Side-chain swaps in a minibinder against a DUF473 protein

The target was a DUF473 domain-containing protein from Thermococci, or possibly one domain of it. Its site combined an exposed strand, a neighbouring helix and nearby loops, and was rich in arginine.

Target sequence: MELPLLSGITRRTLDSILRNPYRTIEIRSARNYLVLERVHEGDLIFLTYESLEDVTKGTEGIIAKVVRIERTHQRIPWEESDEREMSICRVQLRLVGLGRIIEIHEREGVTMVKVREMTHHEISMG

Starting binder, 66 residues: SKVDELVEKLLKIIEQQESPGYFIIDDKILEEALENESDEVGDEVIKKLDEEAEKEGKELTFNIDN

Structure prediction before any mutation:
């Protein structure tokens, strides 16, 4: 299955998705926001601890279903009296399974990954 | 307890980042706060943060800023 990749997700966030059936995350980075731009409720995404630069064939991660997605713009204070508008994507994720990357390619600046779902017998302990 | 101390600390940080409908915690702040804690302690802290958010009709959300 081919999924958009969210990279650089902390271990605690990934663990929270593994242990709680529903976890909401908020994406404010331009790169990861772009990944989610064409994602819809019901779609699958792949999440990994690895930074984008370190992602390769064999990288392990979480396959999650997007249960709910919200996009908004927030004005934030910047230095003295300036403001910046930030695009924010909030996604509620449900764990589908664990996966391993078998192919990586880019589509319009978004990293797409083909993944194979892992059985719990294949999951190695670090 | 250690769990209660961590929950109180994190709730103070969350309170400073007001957002309608959400308890927001930076994932790196959460990771740092729980860095030296067992998985069991970390899971209980997060569970209690979820519960506190629900009491206020809010949803706990991890902010990813990378």
């Amino acid at each position: 299955m081919e999924l958009p990749l969210l990279s650089g997700i902390t271990r605690r966030t990934l663990d929270s998705i593994l242990r709680n059936p529903y976890r909401t995350i908020e994406i404010r980075s331009a790169r990861n926001y772009l990944v989610l731009e064409r994602v819809h409720e019901g779609d699958l995404i792949f999440l990994t601890y690895e930074s984008l630069e370190d992602v390769t064939k064999g990288t392990e991660g979480i396959i999650a279903k997007v249960v709910r997605i919200e996009r908004t713009h927030q004005r934030i204070p910047w230095e003295e009296s300036d403001e910046r508008e930030m695009s924010i994507c909030r996604v509620q994720l449900r764990l589908v399974g664990l996966g391993r990357i078998i192919e990586i390619h880019e589509r319009e600046g978004v990293t797409m990954v083909k993944v194979r779902e892992m059985t719990h017998h294949e999951i190695s302990m670090g | 307890s250690k769990v209660d101390e961590l929950v109180e600390k994190l709730l103070k940080i969350i309170e400073q980042q007001e957002s309608p409908g959400y308890f927001i915690i930076d994932d790196k702040i959460l990771e740092e706060a729980l860095e030296n804690e067992s998985d069991e302690v970390g899971d209980e802290v997060i569970k209690k943060l979820d519960e506190e958010a629900e009491k206020e009709g809010k949803e706990l959300t991890f902010n990813i800023d990378n």

The binder's second strand and the following loop paired with the backbone of target Thr24 and Glu26, while acidic residues on its third helix met target Arg19 and Arg23. All structures and changes in binding came from computation, with nothing measured. Each design was compared with the reference, the best design so far, and its swaps were kept only where stated. Residues belong to the binder unless marked as the target's.

1. Swapping Ser19 to Met and Ile64 to His, both in loops, made the modelled interface deteriorate. Ser19 had only grazed target Arg90, whereas Ile64 had rested against target Ile25 and Ile27. A polar ring may suit that hydrophobic patch poorly, but no reliable binding pose emerged, and neither swap was tested alone.

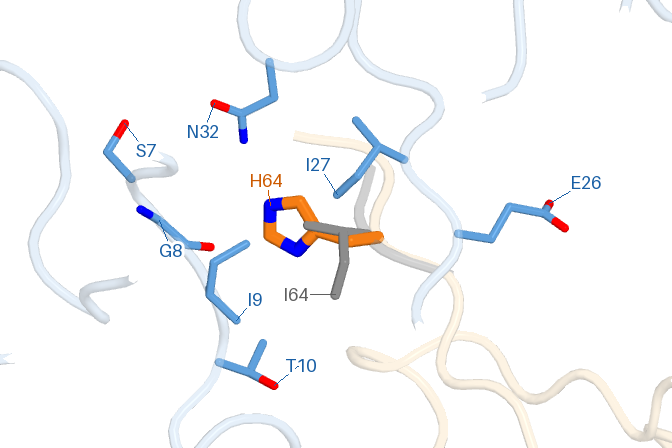
Ile64 to His near target Ile9, Glu26 and Ile27, with the old side chain gray, the new one orange and target residues blue. Here and below, any dashes link polar atoms that lie close in one sampled model; a bond that most other predictions lack is treated as absent in the text.

2. With Tyr22 to Val in the first strand and Phe62 to Arg in the second, the modelled interface deteriorated sharply. Tyr22 had hydrogen-bonded to target Glu70, and Phe62 had lain against target Thr13, Ser16 and Arg23. The binder could not be placed with confidence, so lost aromatic packing and charge repulsion were only possible causes.

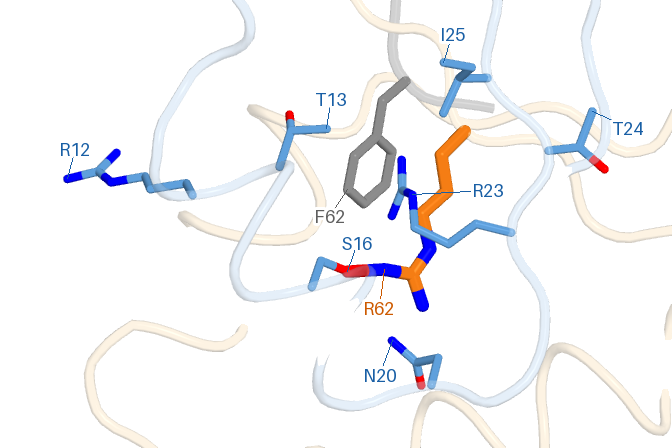
Phe62 to Arg near target Thr13, Ser16 and Arg23.

3. Asn66 to His, at the binder's C-terminus, left the modelled interface essentially unchanged. Hydrogen bonds to target Gly8 and Ser29 disappeared, perhaps offset by gains elsewhere, including one from Asp50 to target Asn20.

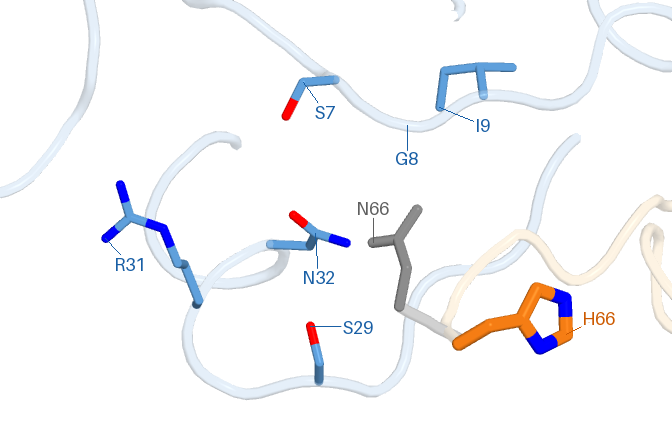
Asn66 to His near target Gly8, Ser29 and Asn32.

4. The modelled interface deteriorated on swapping Leu34 to Lys in the second helix. Leucine had leaned on target Arg12 and hydrogen-bonded to it through the backbone. A positive charge was plausibly unwelcome beside that arginine, though the new pose was too uncertain to show it.

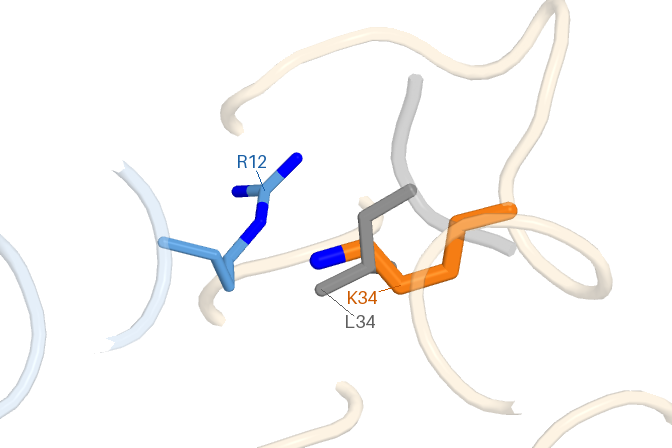
Leu34 to Lys beside target Arg12.

5. Asn63 to Arg, in the second strand, improved the modelled interface greatly. Asparagine had scarcely reached target Glu26 and Arg28; arginine formed a salt bridge with the former and lay against the latter despite their like charges. Asp65 also gained a salt bridge to target Arg28. Length and positive charge probably both helped, and this design became the reference.

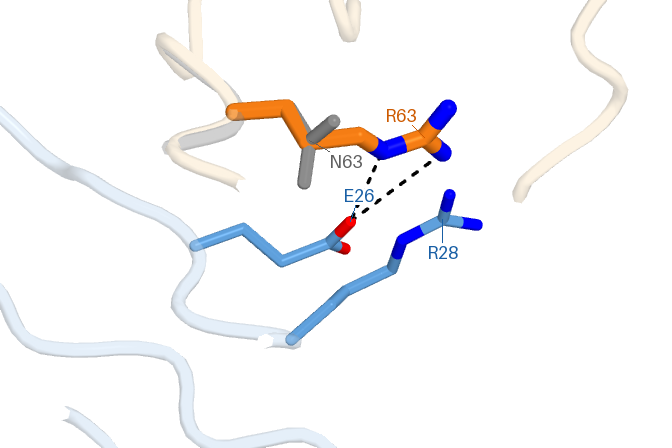
Asn63 to Arg beside target Glu26 and Arg28.

6. The strand swaps Ile24 to Thr and Thr61 to Ser made little difference to the modelled interface. Position 24 stayed peripheral. The smaller Ser61 still touched target Thr24 but no longer target Ile25 or Glu26, while Tyr22 gained a possibly compensating hydrogen bond to target Arg68.

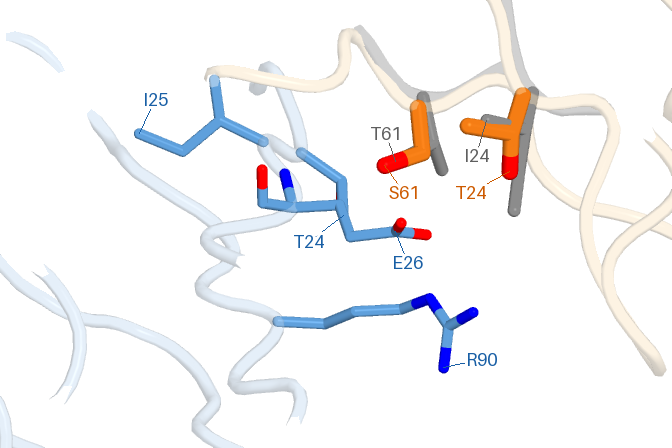
Thr61 to Ser and Ile24 to Thr near target Thr24, Glu26 and Arg90.

7. After Glu59 to Asp and Leu60 to Arg in the second strand, the modelled interface deteriorated markedly. Asp59 kept the salt bridge to target Arg68 but lost the hydrogen bond to target Gln92. Arg60 brought like charge close to target Arg23, and leucine's backbone hydrogen bond to that residue was gone. Shorter reach, repulsion or both could have been responsible.

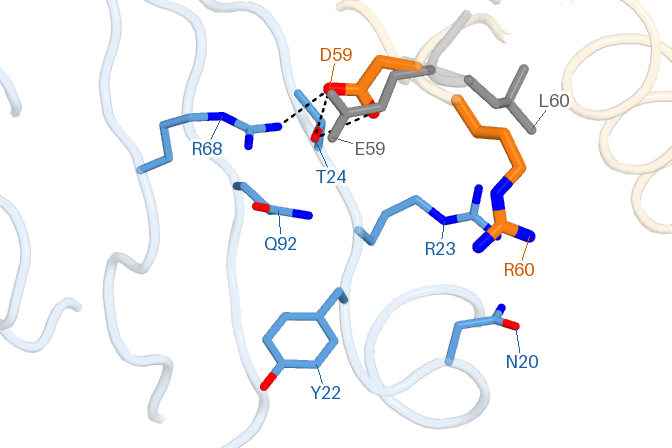
Glu59 to Asp and Leu60 to Arg near target Arg23, Arg68 and Gln92.

8. The loop swaps Glu37 to Leu and Ile64 to Lys caused a large deterioration in the modelled interface. Glu37 had made little contact. Lys64 preserved the backbone pairing but lost isoleucine's packing against target Ile9 and Ile25, suggesting that charge fitted this greasy patch badly, although its effect was not isolated.

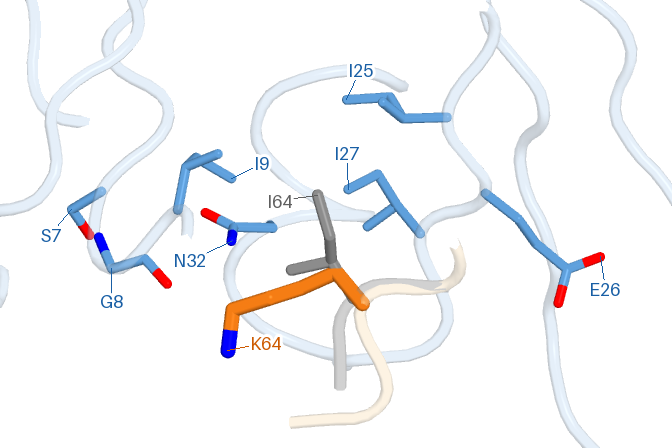
Ile64 to Lys near target Ile9, Ile25 and Ile27.

9. The modelled interface held about level with Asp65 to Glu in the terminal loop. The salt bridge to target Arg28 was lost, as was Ile64's backbone hydrogen bond to it, while Glu31 gained contact with target Thr10. That bridge therefore seemed dispensable.

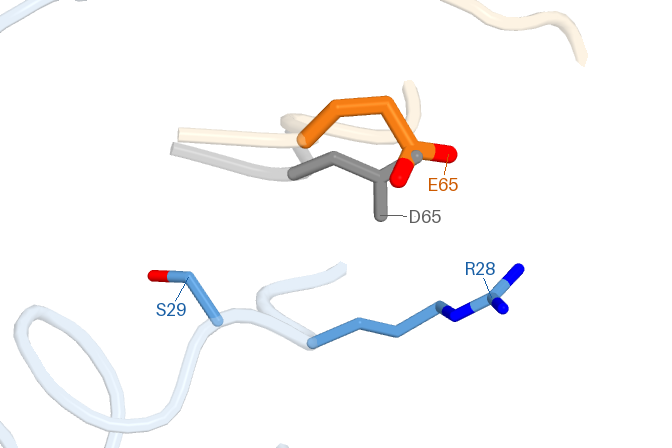
Asp65 to Glu beside target Arg28 and Ser29.

10. This design combined Leu34 to Tyr, Gly42 to Trp and Thr61 to Gln, and the modelled interface deteriorated severely. Leu34 and Gly42 had sat on helices near target Arg12, and Thr61 against the target strand. The bulkier replacements may have crowded the site, but there was no dependable pose to inspect.

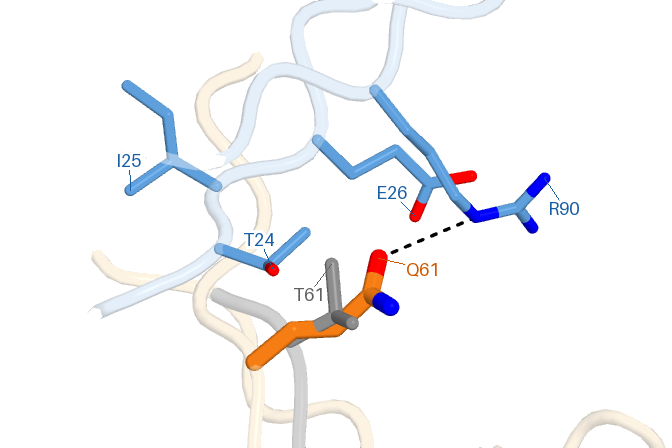
Thr61 to Gln near target Thr24, Ile25 and Glu26.

11. Glu59 to His with Phe62 to Asn made the modelled interface deteriorate steeply. His59 lost the hydrogen bonds to target Thr24 and Gln92 and the salt bridge to target Arg68. Asn62 kept the strand pairing and hydrogen-bonded to target Thr13, but no longer covered target Ser16 and Arg23. Either loss could have mattered.

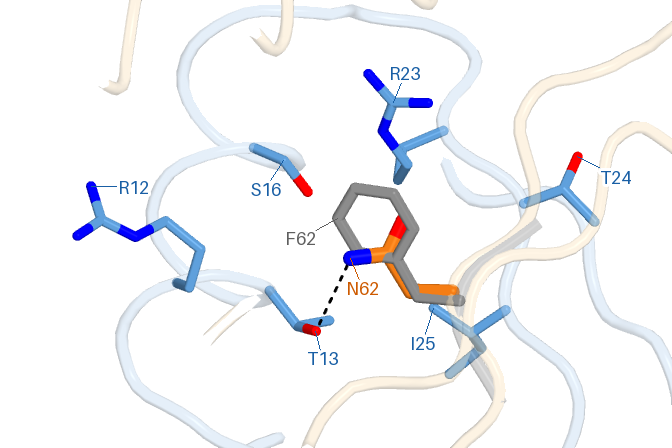
Phe62 to Asn near target Thr13, Ser16 and Arg23.

12. With Phe62 to Asp alone, the modelled interface deteriorated greatly. Aspartate retained the backbone pairing and added a hydrogen bond to target Thr13 and a salt bridge to target Arg23, yet gave up the packing against target Ser16 and Arg23. Burying a charge means stripping away its water, and the new polar contacts apparently could not replace the ring.

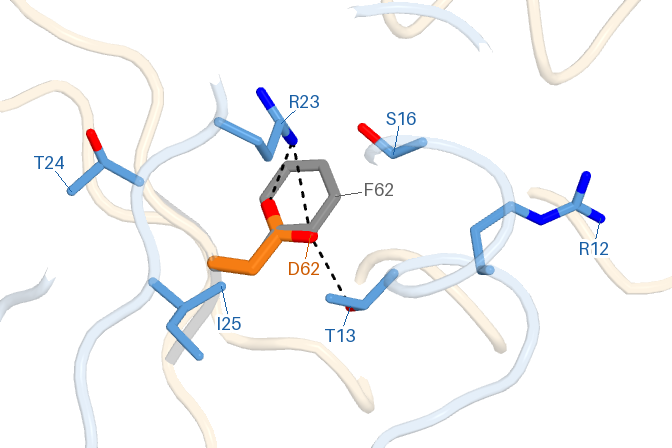
Phe62 to Asp near target Thr13, Ser16 and Arg23.

13. Ile25 to Leu in the first strand and Asn66 to Gln together improved the modelled interface. Position 25 had no lasting target contact either way, and Gln66 kept only a backbone hydrogen bond to target Asn32. Elsewhere, target Arg12 gained a hydrogen bond with Glu37's backbone and a salt bridge with Asp39, so the benefit may have been indirect. Both swaps entered the reference.

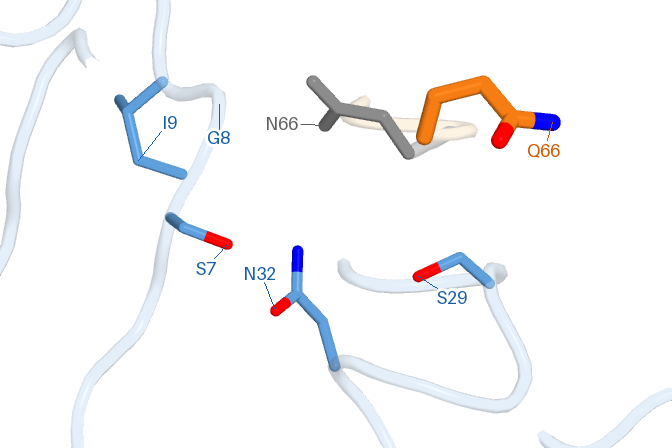
Asn66 to Gln near target Gly8, Ser29 and Asn32.

14. With Asp4 to Glu, Asp26 to Ser and Asp65 to Glu, the modelled interface improved. Positions 4 and 26, in the first helix and strand, made no persistent target contact, and Glu65 again gave up the salt bridge to target Arg28. The contacts did not explain the gain. All three swaps were carried forward.

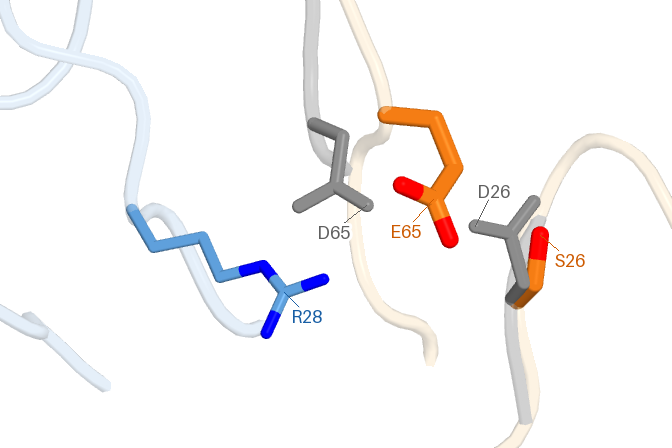
Asp65 to Glu and Asp26 to Ser, with target Arg28.

15. The modelled interface deteriorated with Arg63 to Ile. Isoleucine still touched target Glu26 and Arg28 but could form no salt bridge, which pointed to charge pairing as part of arginine's value.

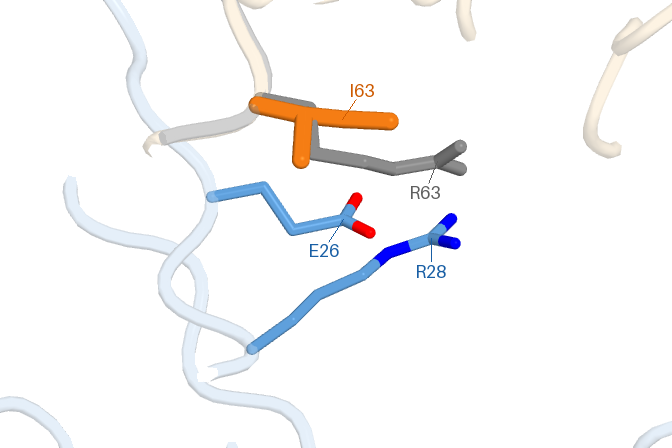
Arg63 to Ile beside target Glu26 and Arg28.

16. Gln17 to Asn, Thr61 to Val and Arg63 to Glu led the modelled interface to deteriorate. Loop position 17 stayed out of steady contact, and Val61 packed as threonine had. Glu63 bridged to target Arg28 but faced like charge at target Glu26, making the charge reversal the likeliest, though unproven, cause.

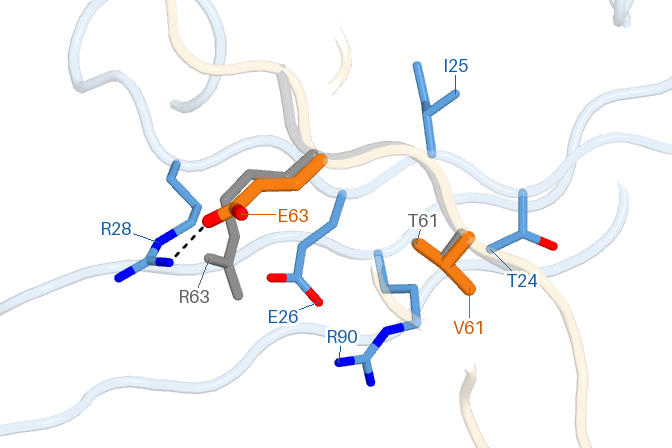
Thr61 to Val and Arg63 to Glu near target Thr24, Glu26 and Arg28.

17. On swapping Asp27 to Asn, Ile64 to Val and Glu65 to Val, the modelled interface deteriorated sharply. Asn27, in the second helix, still touched target Thr10, and Val64 still met target Ile9, Ile25 and Ile27. Position 65 lost a marginal contact, and Gln66 lost a backbone hydrogen bond it had made to target Ser29 in the reference. These modest changes did not account for so large a decline.

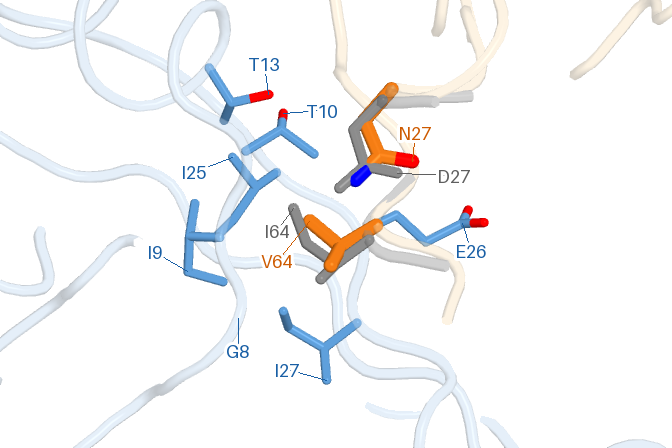
Ile64 to Val and Asp27 to Asn near target Ile9, Thr10, Ile25 and Ile27.

Design 14 was the best overall, with a confidently modelled interface that was greatly improved over the start. It carried Asp4 to Glu, Ile25 to Leu, Asp26 to Ser, Asn63 to Arg, Asp65 to Glu and Asn66 to Gln.

Final binder: SKVEELVEKLLKIIEQQESPGYFILSDKILEEALENESDEVGDEVIKKLDEEAEKEGKELTFRIEQ

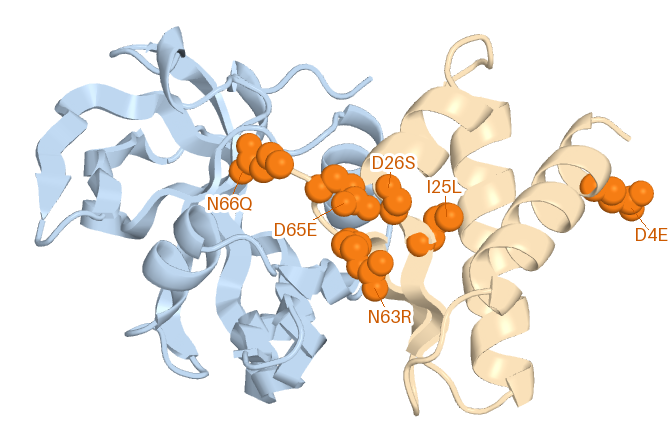
The final complex, with the target pale blue, the binder pale orange and side chains that differ from the start as orange spheres.

For this target, the predictions favored a binder strand paired with target Thr24 and Glu26, with positions 59 to 64 carrying the interface. They favored phenylalanine at 62 against target Thr13 and Arg23, and arginine at 63 reaching target Glu26. Less directly, through combined swaps, they supported isoleucine at 64 on the target's isoleucine patch and glutamate at 59 near target Arg68 and Gln92. Around this core, the best design kept Leu34 against target Arg12, and aspartates at 39, 43 and 50 facing target arginines; positions 65 and 66 were more tolerant. The predictions argued against polar or charged residues at 62 and 64, positive charge at 34 or 60, and giving up the salt bridge at 63.